Nanobody mutations at a loop of a halobacterial DUF4440 protein

A loop tyrosine, with a glutamate a few residues further along, marked the modelled nanobody site on the DUF4440 domain-containing protein from Halobacteria. All structures and binding outcomes described here were computed rather than measured.

Target sequence: MPSHATCRREIESLHAFFVDWYTGQATANAYDRVERALGADFEMVTPDGERREYAAVVDAIRNRYADREPGTFDIEIRNVETRYANDDCRLLRYEEWQETPDGTTGRVSTVLFEEDPDAPGDVVWRDLHETWLDGPDSDQA

Starting nanobody, numbered sequentially along the chain: DVQLQASGGGSVQAGGSLRLSCVASQNISIFNAMGWYRQVPGSQRERVALIFREMTQYAGSVEGRFTISRDNAKNSIYLQMNNLKPEDSAVYYCRALTKFSYWGQGTQVTVSS

Folding the sequences together gives this model.
């Protein structure tokens, strides 16, 4: 059973890696961190509603190395909560808050992890669904 | 500190070629990455090409036409620009990245129809 603490550490660790990757602080060999973290059948839905499979996600992240200036991009993970768990998997909800020169954006995410002792965090990302916290349909002022 | 000198800009007809050079004041092996960016007045600076260890990355609009390269002995990177189009006209900047980002002064590229 993948523990809550193991899953939380993987969420935090992978997002710390994204900060290093997008600001050019990661080394080239570190990129296999993403490839090893995602399950072979991984799929996500982006906050804009796009479905992406393993290869597209890996390529998109790879193409964003050093996309941000150092010191101008940060990610904070908040409110990690288990929603379901069994012997093989854990479903969690959490918030991802990104800070950029243009301000702060937030998304809420639901993730399914499967246990995998060969993965960097002992779990693989199986499925991910992201939603904007302040969505585009906000004319309800 | 790190100084970057970009050169090789100029005017060329559409379909022509130019080669940009960027010379660093320090050994370029210390940088995590080096690259070329471009900017037209009133727009944000856009990444054109990046060299990062043994990897290269290109903007989709230039892939297949531009080639970034590195010469460690000359502390330089280059951008070979082939089959130039009017939309490639911009000021081109080189960048070197450690824990800080260093930028060269720009070199103007102008492509006429």
């Amino acid at each position: 059973m993948p523990s809550h603490a193991t899953c939380r550490r993987e969420i935090e660790s992978l997002h710390a890696f994204f900060v290093d990757w997008y600001t050019g602080q990661a080394t080239a060999n570190a990129y296999d961190r993403v490839e090893r973290a995602l399950g072979a059948d991984f799929e996500m839905v982006t906050p804009d509603g796009e479905r992406r499979e393993y290869a597209a996600v890996v390529d998109a992240i790879r193409n964003r190395y050093a996309d941000r200036e150092p010191g101008t991009f940060d990610i904070e993970i908040r409110n990690v909560e288990t929603r379901y768990a069994n012997d093989d998997c854990r479903l969690l909800r959490y918030e991802e808050w990104q800070e950029t020169p243009d301000g702060t954006t937030g998304r809420v995410s639901t993730v399914l992890f499967e246990e995998d002792p060969d993965a960097p965090g002992d779990v693989v990302w199986r499925d991910l669904h992201e939603t904007w916290l302040d969505g585009p349909d906000s004319d309800q002022a | 500190d790190v100084q970057l000198q970009a050169s090789g800009g100029g005017s060329v007809q559409a379909g022509g070629s130019l080669r940009l050079s960027c010379v660093a004041s320090q050994n370029i092996s210390i940088f995590n990455a080096m690259g070329w960016y471009r900017q037209v007045p009133g727009s944000q600076r856009e990444r054109v090409a990046l060299i990062f260890r043994e990897m290269t990355q290109y903007a989709g609009s230039v892939e297949g036409r531009f080639t970034i390269s590195r010469d460690n002995a000359k502390n330089s990177i280059y951008l070979q620009m082939n089959n130039l189009k009017p939309e490639d006209s911009a000021v081109y900047y080189c960048r070197a990245l450690t824990k800080f980002s260093y930028w060269g002064q720009g070199t103007q590229v102008t492509v006429s129809s």

That tyrosine, target Y65, initially lay against binder L50 and F52 in CDR2, while target E69 met CDR3 and framework W103. Mutations were made only in the binder, and each variant was compared with its parent, the best design up to that point.

Variant 1. F52→I replaced a ring that rested on target W21, A28 and Y65, and T98→V altered a CDR3 residue whose backbone hydrogen-bonded to target Q25. Predicted binding was greatly reduced, and no reliable pose emerged. Valine retains the backbone groups, so altered packing or loop shape may have been responsible.

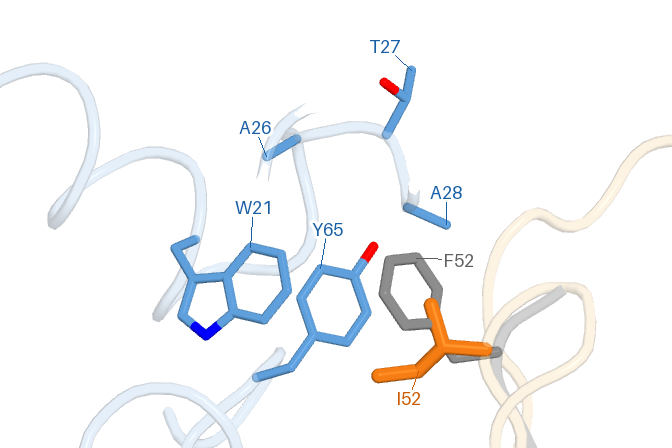
F52→I on the parent's pose, with the old side chain gray, the new one orange and target residues, including W21, A28 and Y65, blue. Each close-up shows one of several predicted models, with close polar atoms joined by dashes; the text follows the consensus of the predictions, so the two can differ.

Variant 2. F52→W enlarged the same ring, while R95→G removed a CDR3 salt bridge to target E69 and hydrogen bonds to the target backbone at A66 and R68. The modelled interface deteriorated sharply. New contacts were uncertain, but crowding and the lost charge pair were both plausible causes.

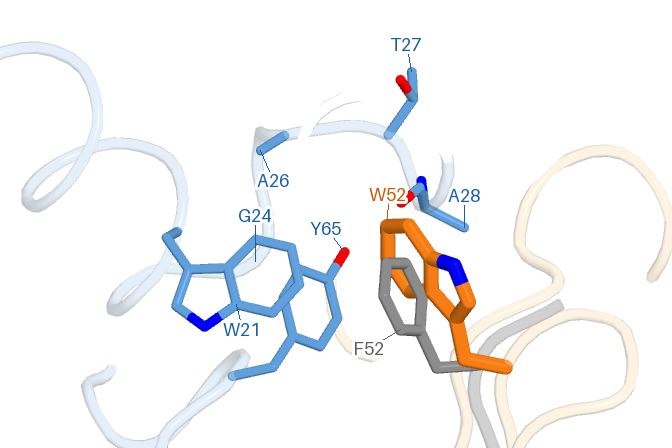
F52→W on the parent's pose, beside target W21, A28 and Y65.

Variant 3. N32→Y and A33→Y changed CDR1, where the asparagine hydrogen-bonded to the backbone of target G24 and the alanine grazed target Y65. The pair was predicted to weaken binding severely. The nanobody could not be placed with confidence, perhaps because two rings exceeded the available space.

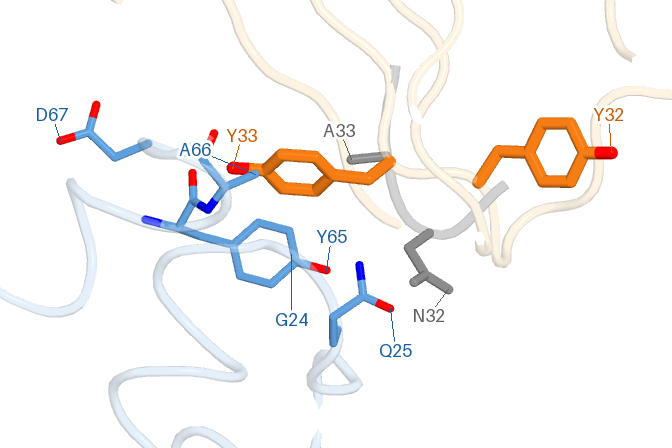
N32→Y and A33→Y on the parent's pose, near target G24 and Y65.

Variant 4. N32→F removed the amide that bonded to target G24, and F52→N put a polar group in place of the ring on target W21, A28 and Y65. Expected affinity fell steeply, leaving the pose unresolved. Phenylalanine's side chain cannot supply the lost hydrogen bond, which may have contributed.

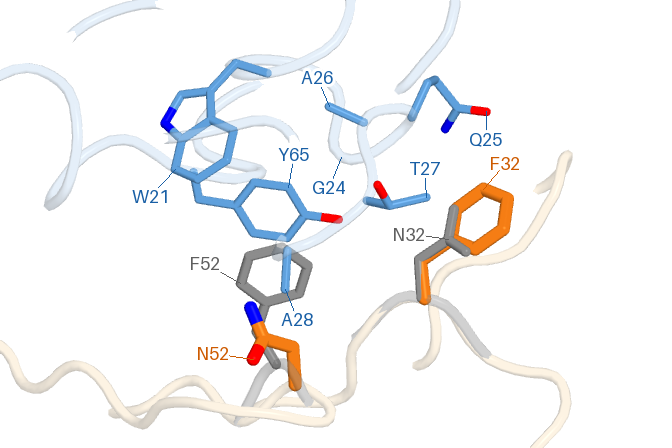
N32→F and F52→N on the parent's pose, with target W21, G24 and Y65.

Variant 5. F52→L made the contact with target W21, A28 and Y65 aliphatic, and T98→Y enlarged the residue bonded to target Q25. Predicted binding was much reduced. Without a dependable pose, neither mutation could be singled out.

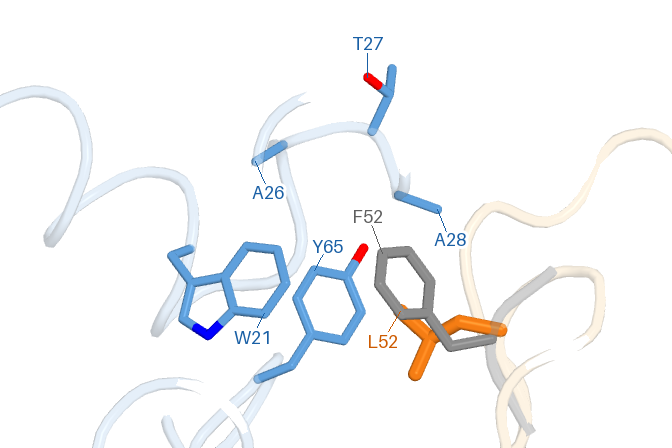
F52→L on the parent's pose, beside target W21, A28 and Y65.

Variant 6. F52→L recurred at the same patch, now with N32→D at the hydrogen bond to target G24. This combination was expected to reduce affinity, and its contacts were uncertain. Aspartate lacks asparagine's side-chain hydrogen-bond donor, a possible disadvantage beside backbone carbonyls.

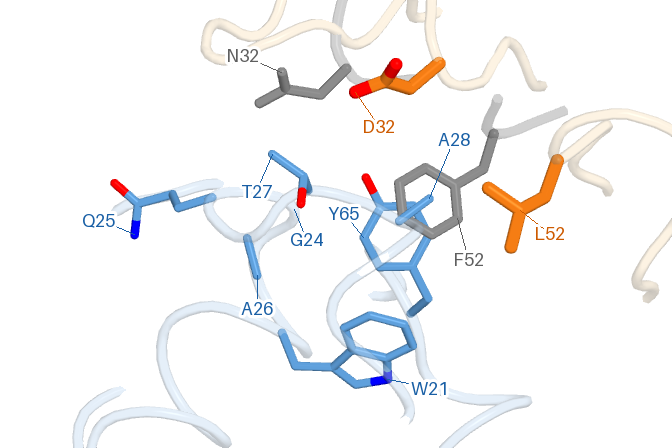
F52→L and N32→D near target W21, G24 and Y65.

Variant 7. F52→V and R53→F changed neighbouring CDR2 residues that both leaned on target A28. The modelled interface deteriorated. No trustworthy pose showed why, although a branched residue next to a new ring might have reshaped the loop.

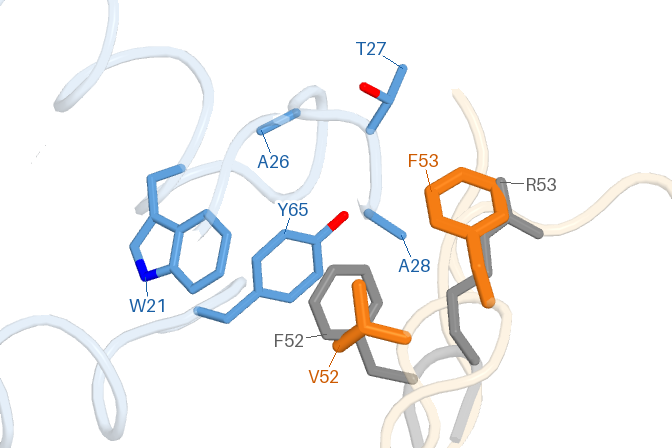
F52→V and R53→F with target W21, A28 and Y65.

Variant 8. N32→D placed a charge at the bond to target G24, while A33→I enlarged the alanine that brushed target Y65. Together they were predicted to weaken binding greatly. The geometry was unresolved, but the missing donor or the added bulk could each have unsettled CDR1.

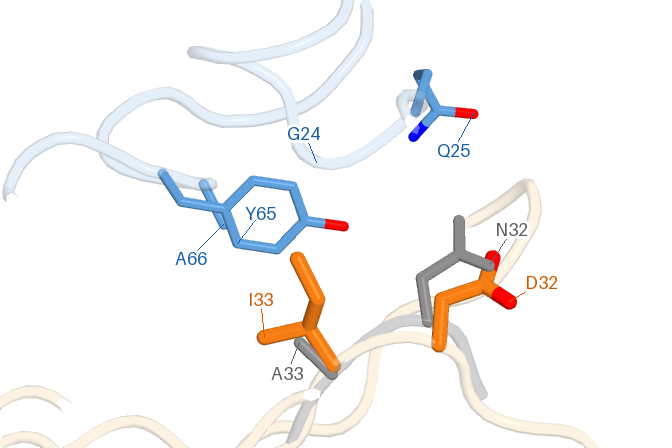
N32→D and A33→I on the parent's pose, near target G24 and Y65.

Variant 9. A33→W and K99→M altered two marginal contacts, the first with target Y65 and the second, in CDR3, with target Q25 and P70. Predicted binding dropped sharply, with no clear placement of the nanobody. Although it touched the target only lightly, position 33 may have had little room for tryptophan.

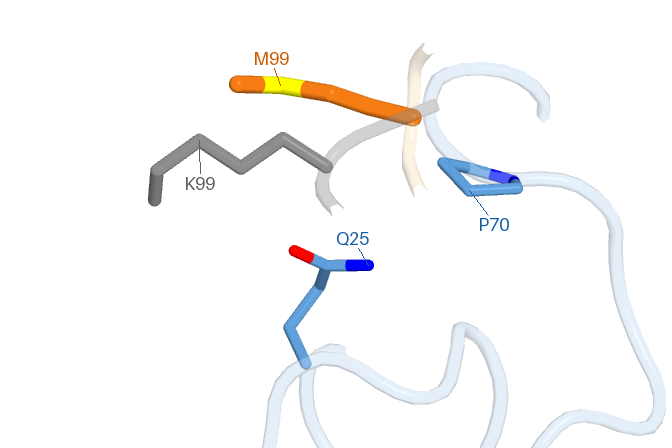
K99→M on the parent's pose, beside target Q25 and P70.

Variant 10. N32→H replaced the amide bonded to target G24, and L50→Y replaced a leucine lying against target Y65. The modelled interface deteriorated badly and gave no reliable contacts. Either ring may have been too large to preserve the original geometry.

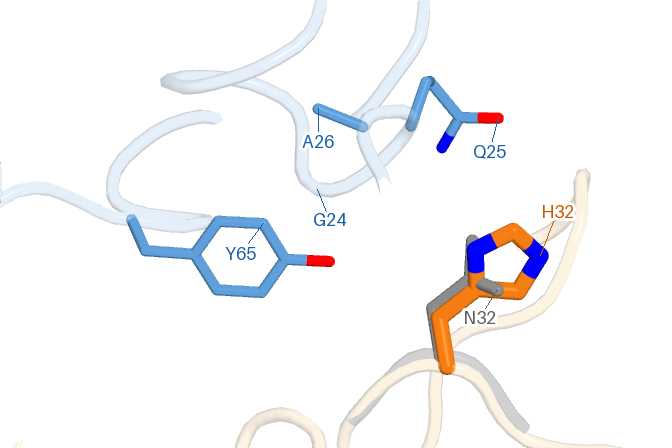
N32→H on the parent's pose, near target G24, Q25 and Y65.

Variant 11. F52→A cut the ring on target W21, A28 and Y65 back to a methyl group, and T56→I changed a CDR2 residue with no lasting target contact. Predicted binding was greatly improved, and this variant became the parent. A52 still touched target Y65, while I56 made no steady contact. Binder M55 gained packing against target A28 and Y65, and binder R53 left A28. Framework R47 exchanged a hydrogen bond to the target backbone at N63 for one at A66. Alanine may have made room for the flexible methionine, although an indirect effect of I56 could not be excluded.

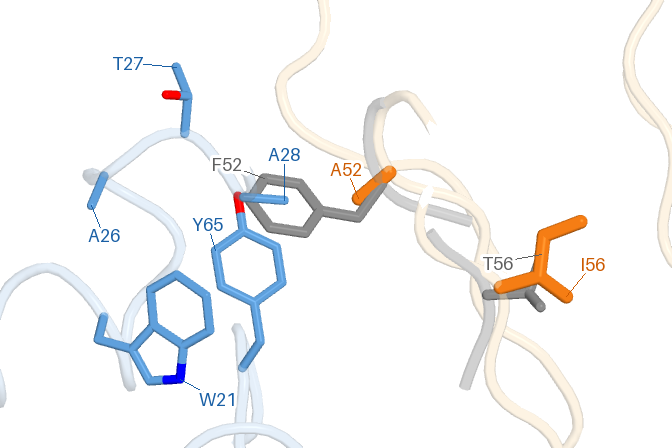
F52→A and T56→I with target W21, A28 and Y65.

Variant 12. In the new parent, K99→L changed the lysine skimming target Q25 and P70, and S101→G removed a CDR3 hydroxyl bonded to target E69. The pair was expected to reduce affinity considerably. No firm pose was obtained, but the lost hydrogen bond, the lost positive charge or a looser loop could have contributed.

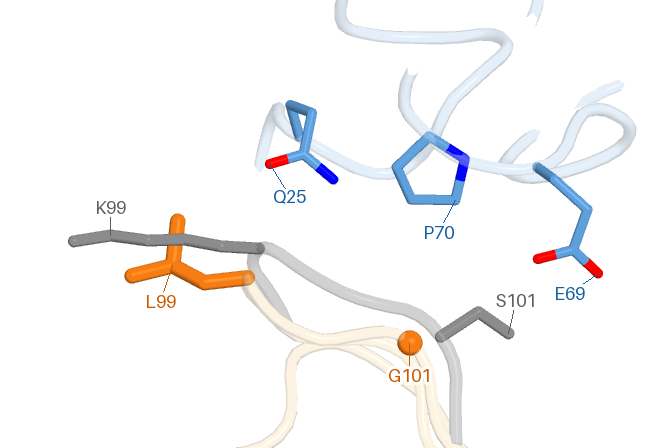
K99→L and S101→G on the parent's pose, with target Q25, E69 and P70.

Variant 13. R53→Q replaced an arginine now resting on target T27 and N29, and L97→D replaced a CDR3 leucine covering target G24 and P70. Predicted binding was severely reduced, and the contacts could not be assigned. A carboxylate probably suited the nonpolar proline surface poorly, though its effect was not isolated.

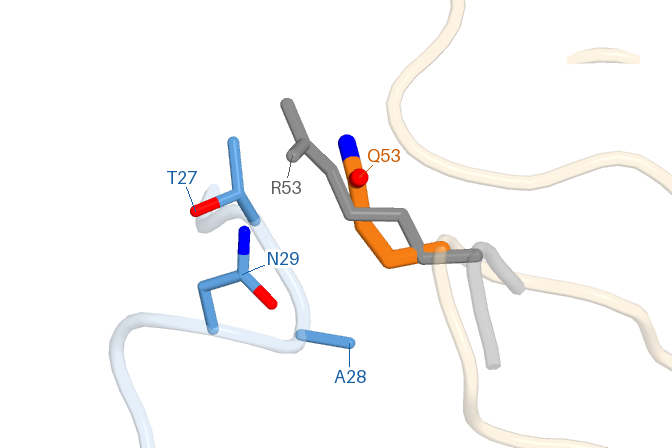
R53→Q beside target T27, A28 and N29.

Variant 14. R95→S removed the salt bridge to target E69 and a bond to the backbone of target A66, while S101→A removed a hydrogen bond to E69. The modelled interface deteriorated markedly, with no convincing pose. Depriving the glutamate of these polar partners was a likely cause.

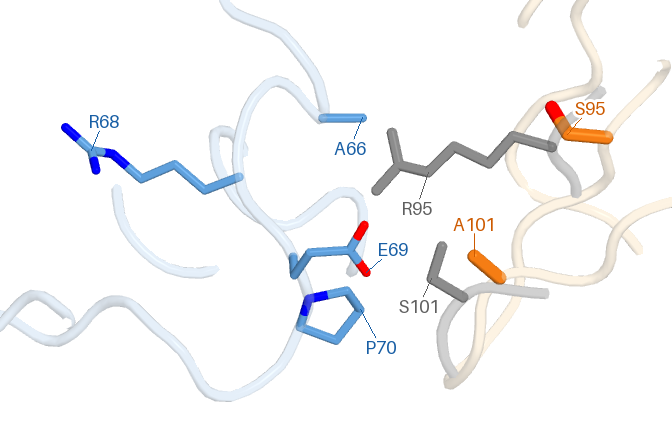
R95→S and S101→A with target A66, R68, E69 and P70.

Variant 15. Q57→L replaced a CDR2 glutamine hydrogen-bonded to the backbone of target R62, and K99→R kept the positive charge near target Q25 and P70. The pair was predicted to strengthen binding, and both mutations were carried forward. L57 lay against target N63, R99 remained a glancing contact, and binder R47 regained its bond to the target backbone at N63 in place of A66. The new packing may have outweighed the lost glutamine bond, but neither mutation was tested alone.

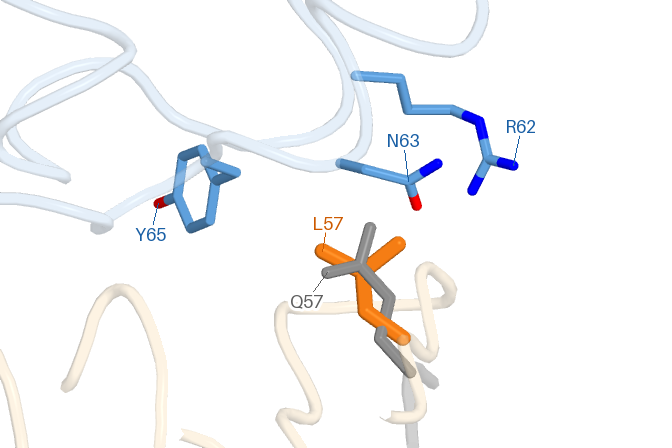
Q57→L beside target R62, N63 and Y65.

Variant 16. R95→L replaced the arginine that held target E69 and the A66 backbone, and S101→Y enlarged the serine bonded to E69. Expected affinity was far below the parent's. L95 made no steady contact, whereas Y101 bonded to the target backbone at A66 and R68 and lay against E69 and P70. Binder Y37 also bonded to the A66 backbone, while binder L97 lost its contact with P70. The added contacts apparently could not replace the salt bridge and hydrogen bond to the glutamate.

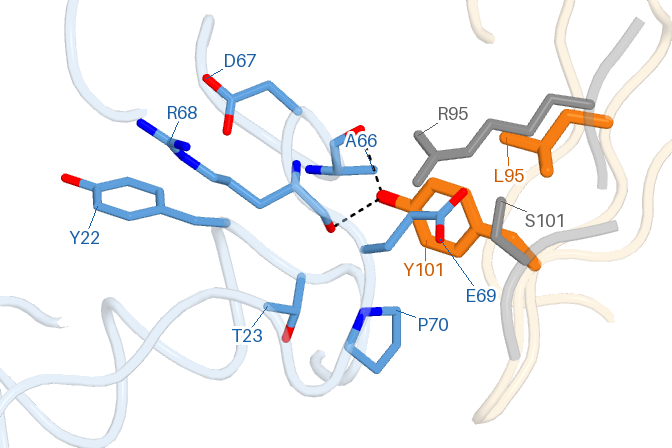
R95→L and S101→Y with target A66, R68, E69 and P70.

The best design overall was variant 15, which carried F52→A, T56→I, Q57→L and K99→R. It was predicted to bind far better than the starting nanobody, and its interface was modelled with confidence.

Final sequence: DVQLQASGGGSVQAGGSLRLSCVASQNISIFNAMGWYRQVPGSQRERVALIAREMILYAGSVEGRFTISRDNAKNSIYLQMNNLKPEDSAVYYCRALTRFSYWGQGTQVTVSS

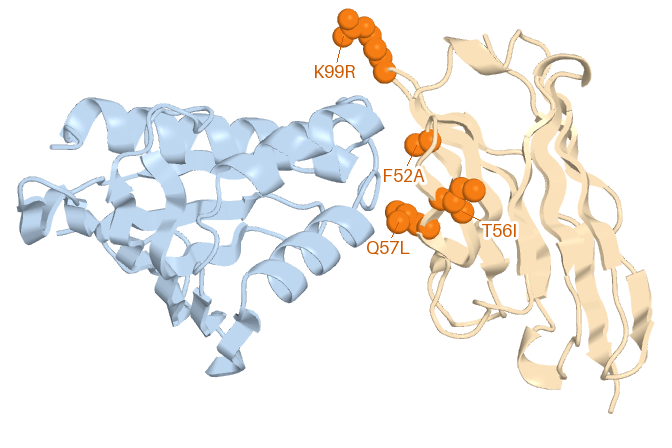
The final complex, with the target pale blue, the binder pale orange and side chains that differ from the start as orange spheres.

The predictions favored a nonpolar CDR2 surface around target Y65: leucine at binder position 50, a small alanine at 52, and a flexible methionine at 55 that also reached target W21, A28 and R62. Leucine at 57 extended this surface to target N63. I56 and R99 accompanied the gains without a clear contact role.

Elsewhere, the models favored polar partners for target E69, namely a positive arginine at binder position 95 and hydrogen bonds from S101 and W103. Binder N32 and R47 supplied hydrogen bonds to the target backbone, the backbone of binder T98 held target Q25, and nonpolar binder L97 covered target G24 and P70. Because all mutations came in pairs, individual preferences remained inferences. The predictions nevertheless argued against replacing binder N32, adding bulk at 33 or 50, placing a negative charge at 97, or removing the glutamate's partners at 95 and 101.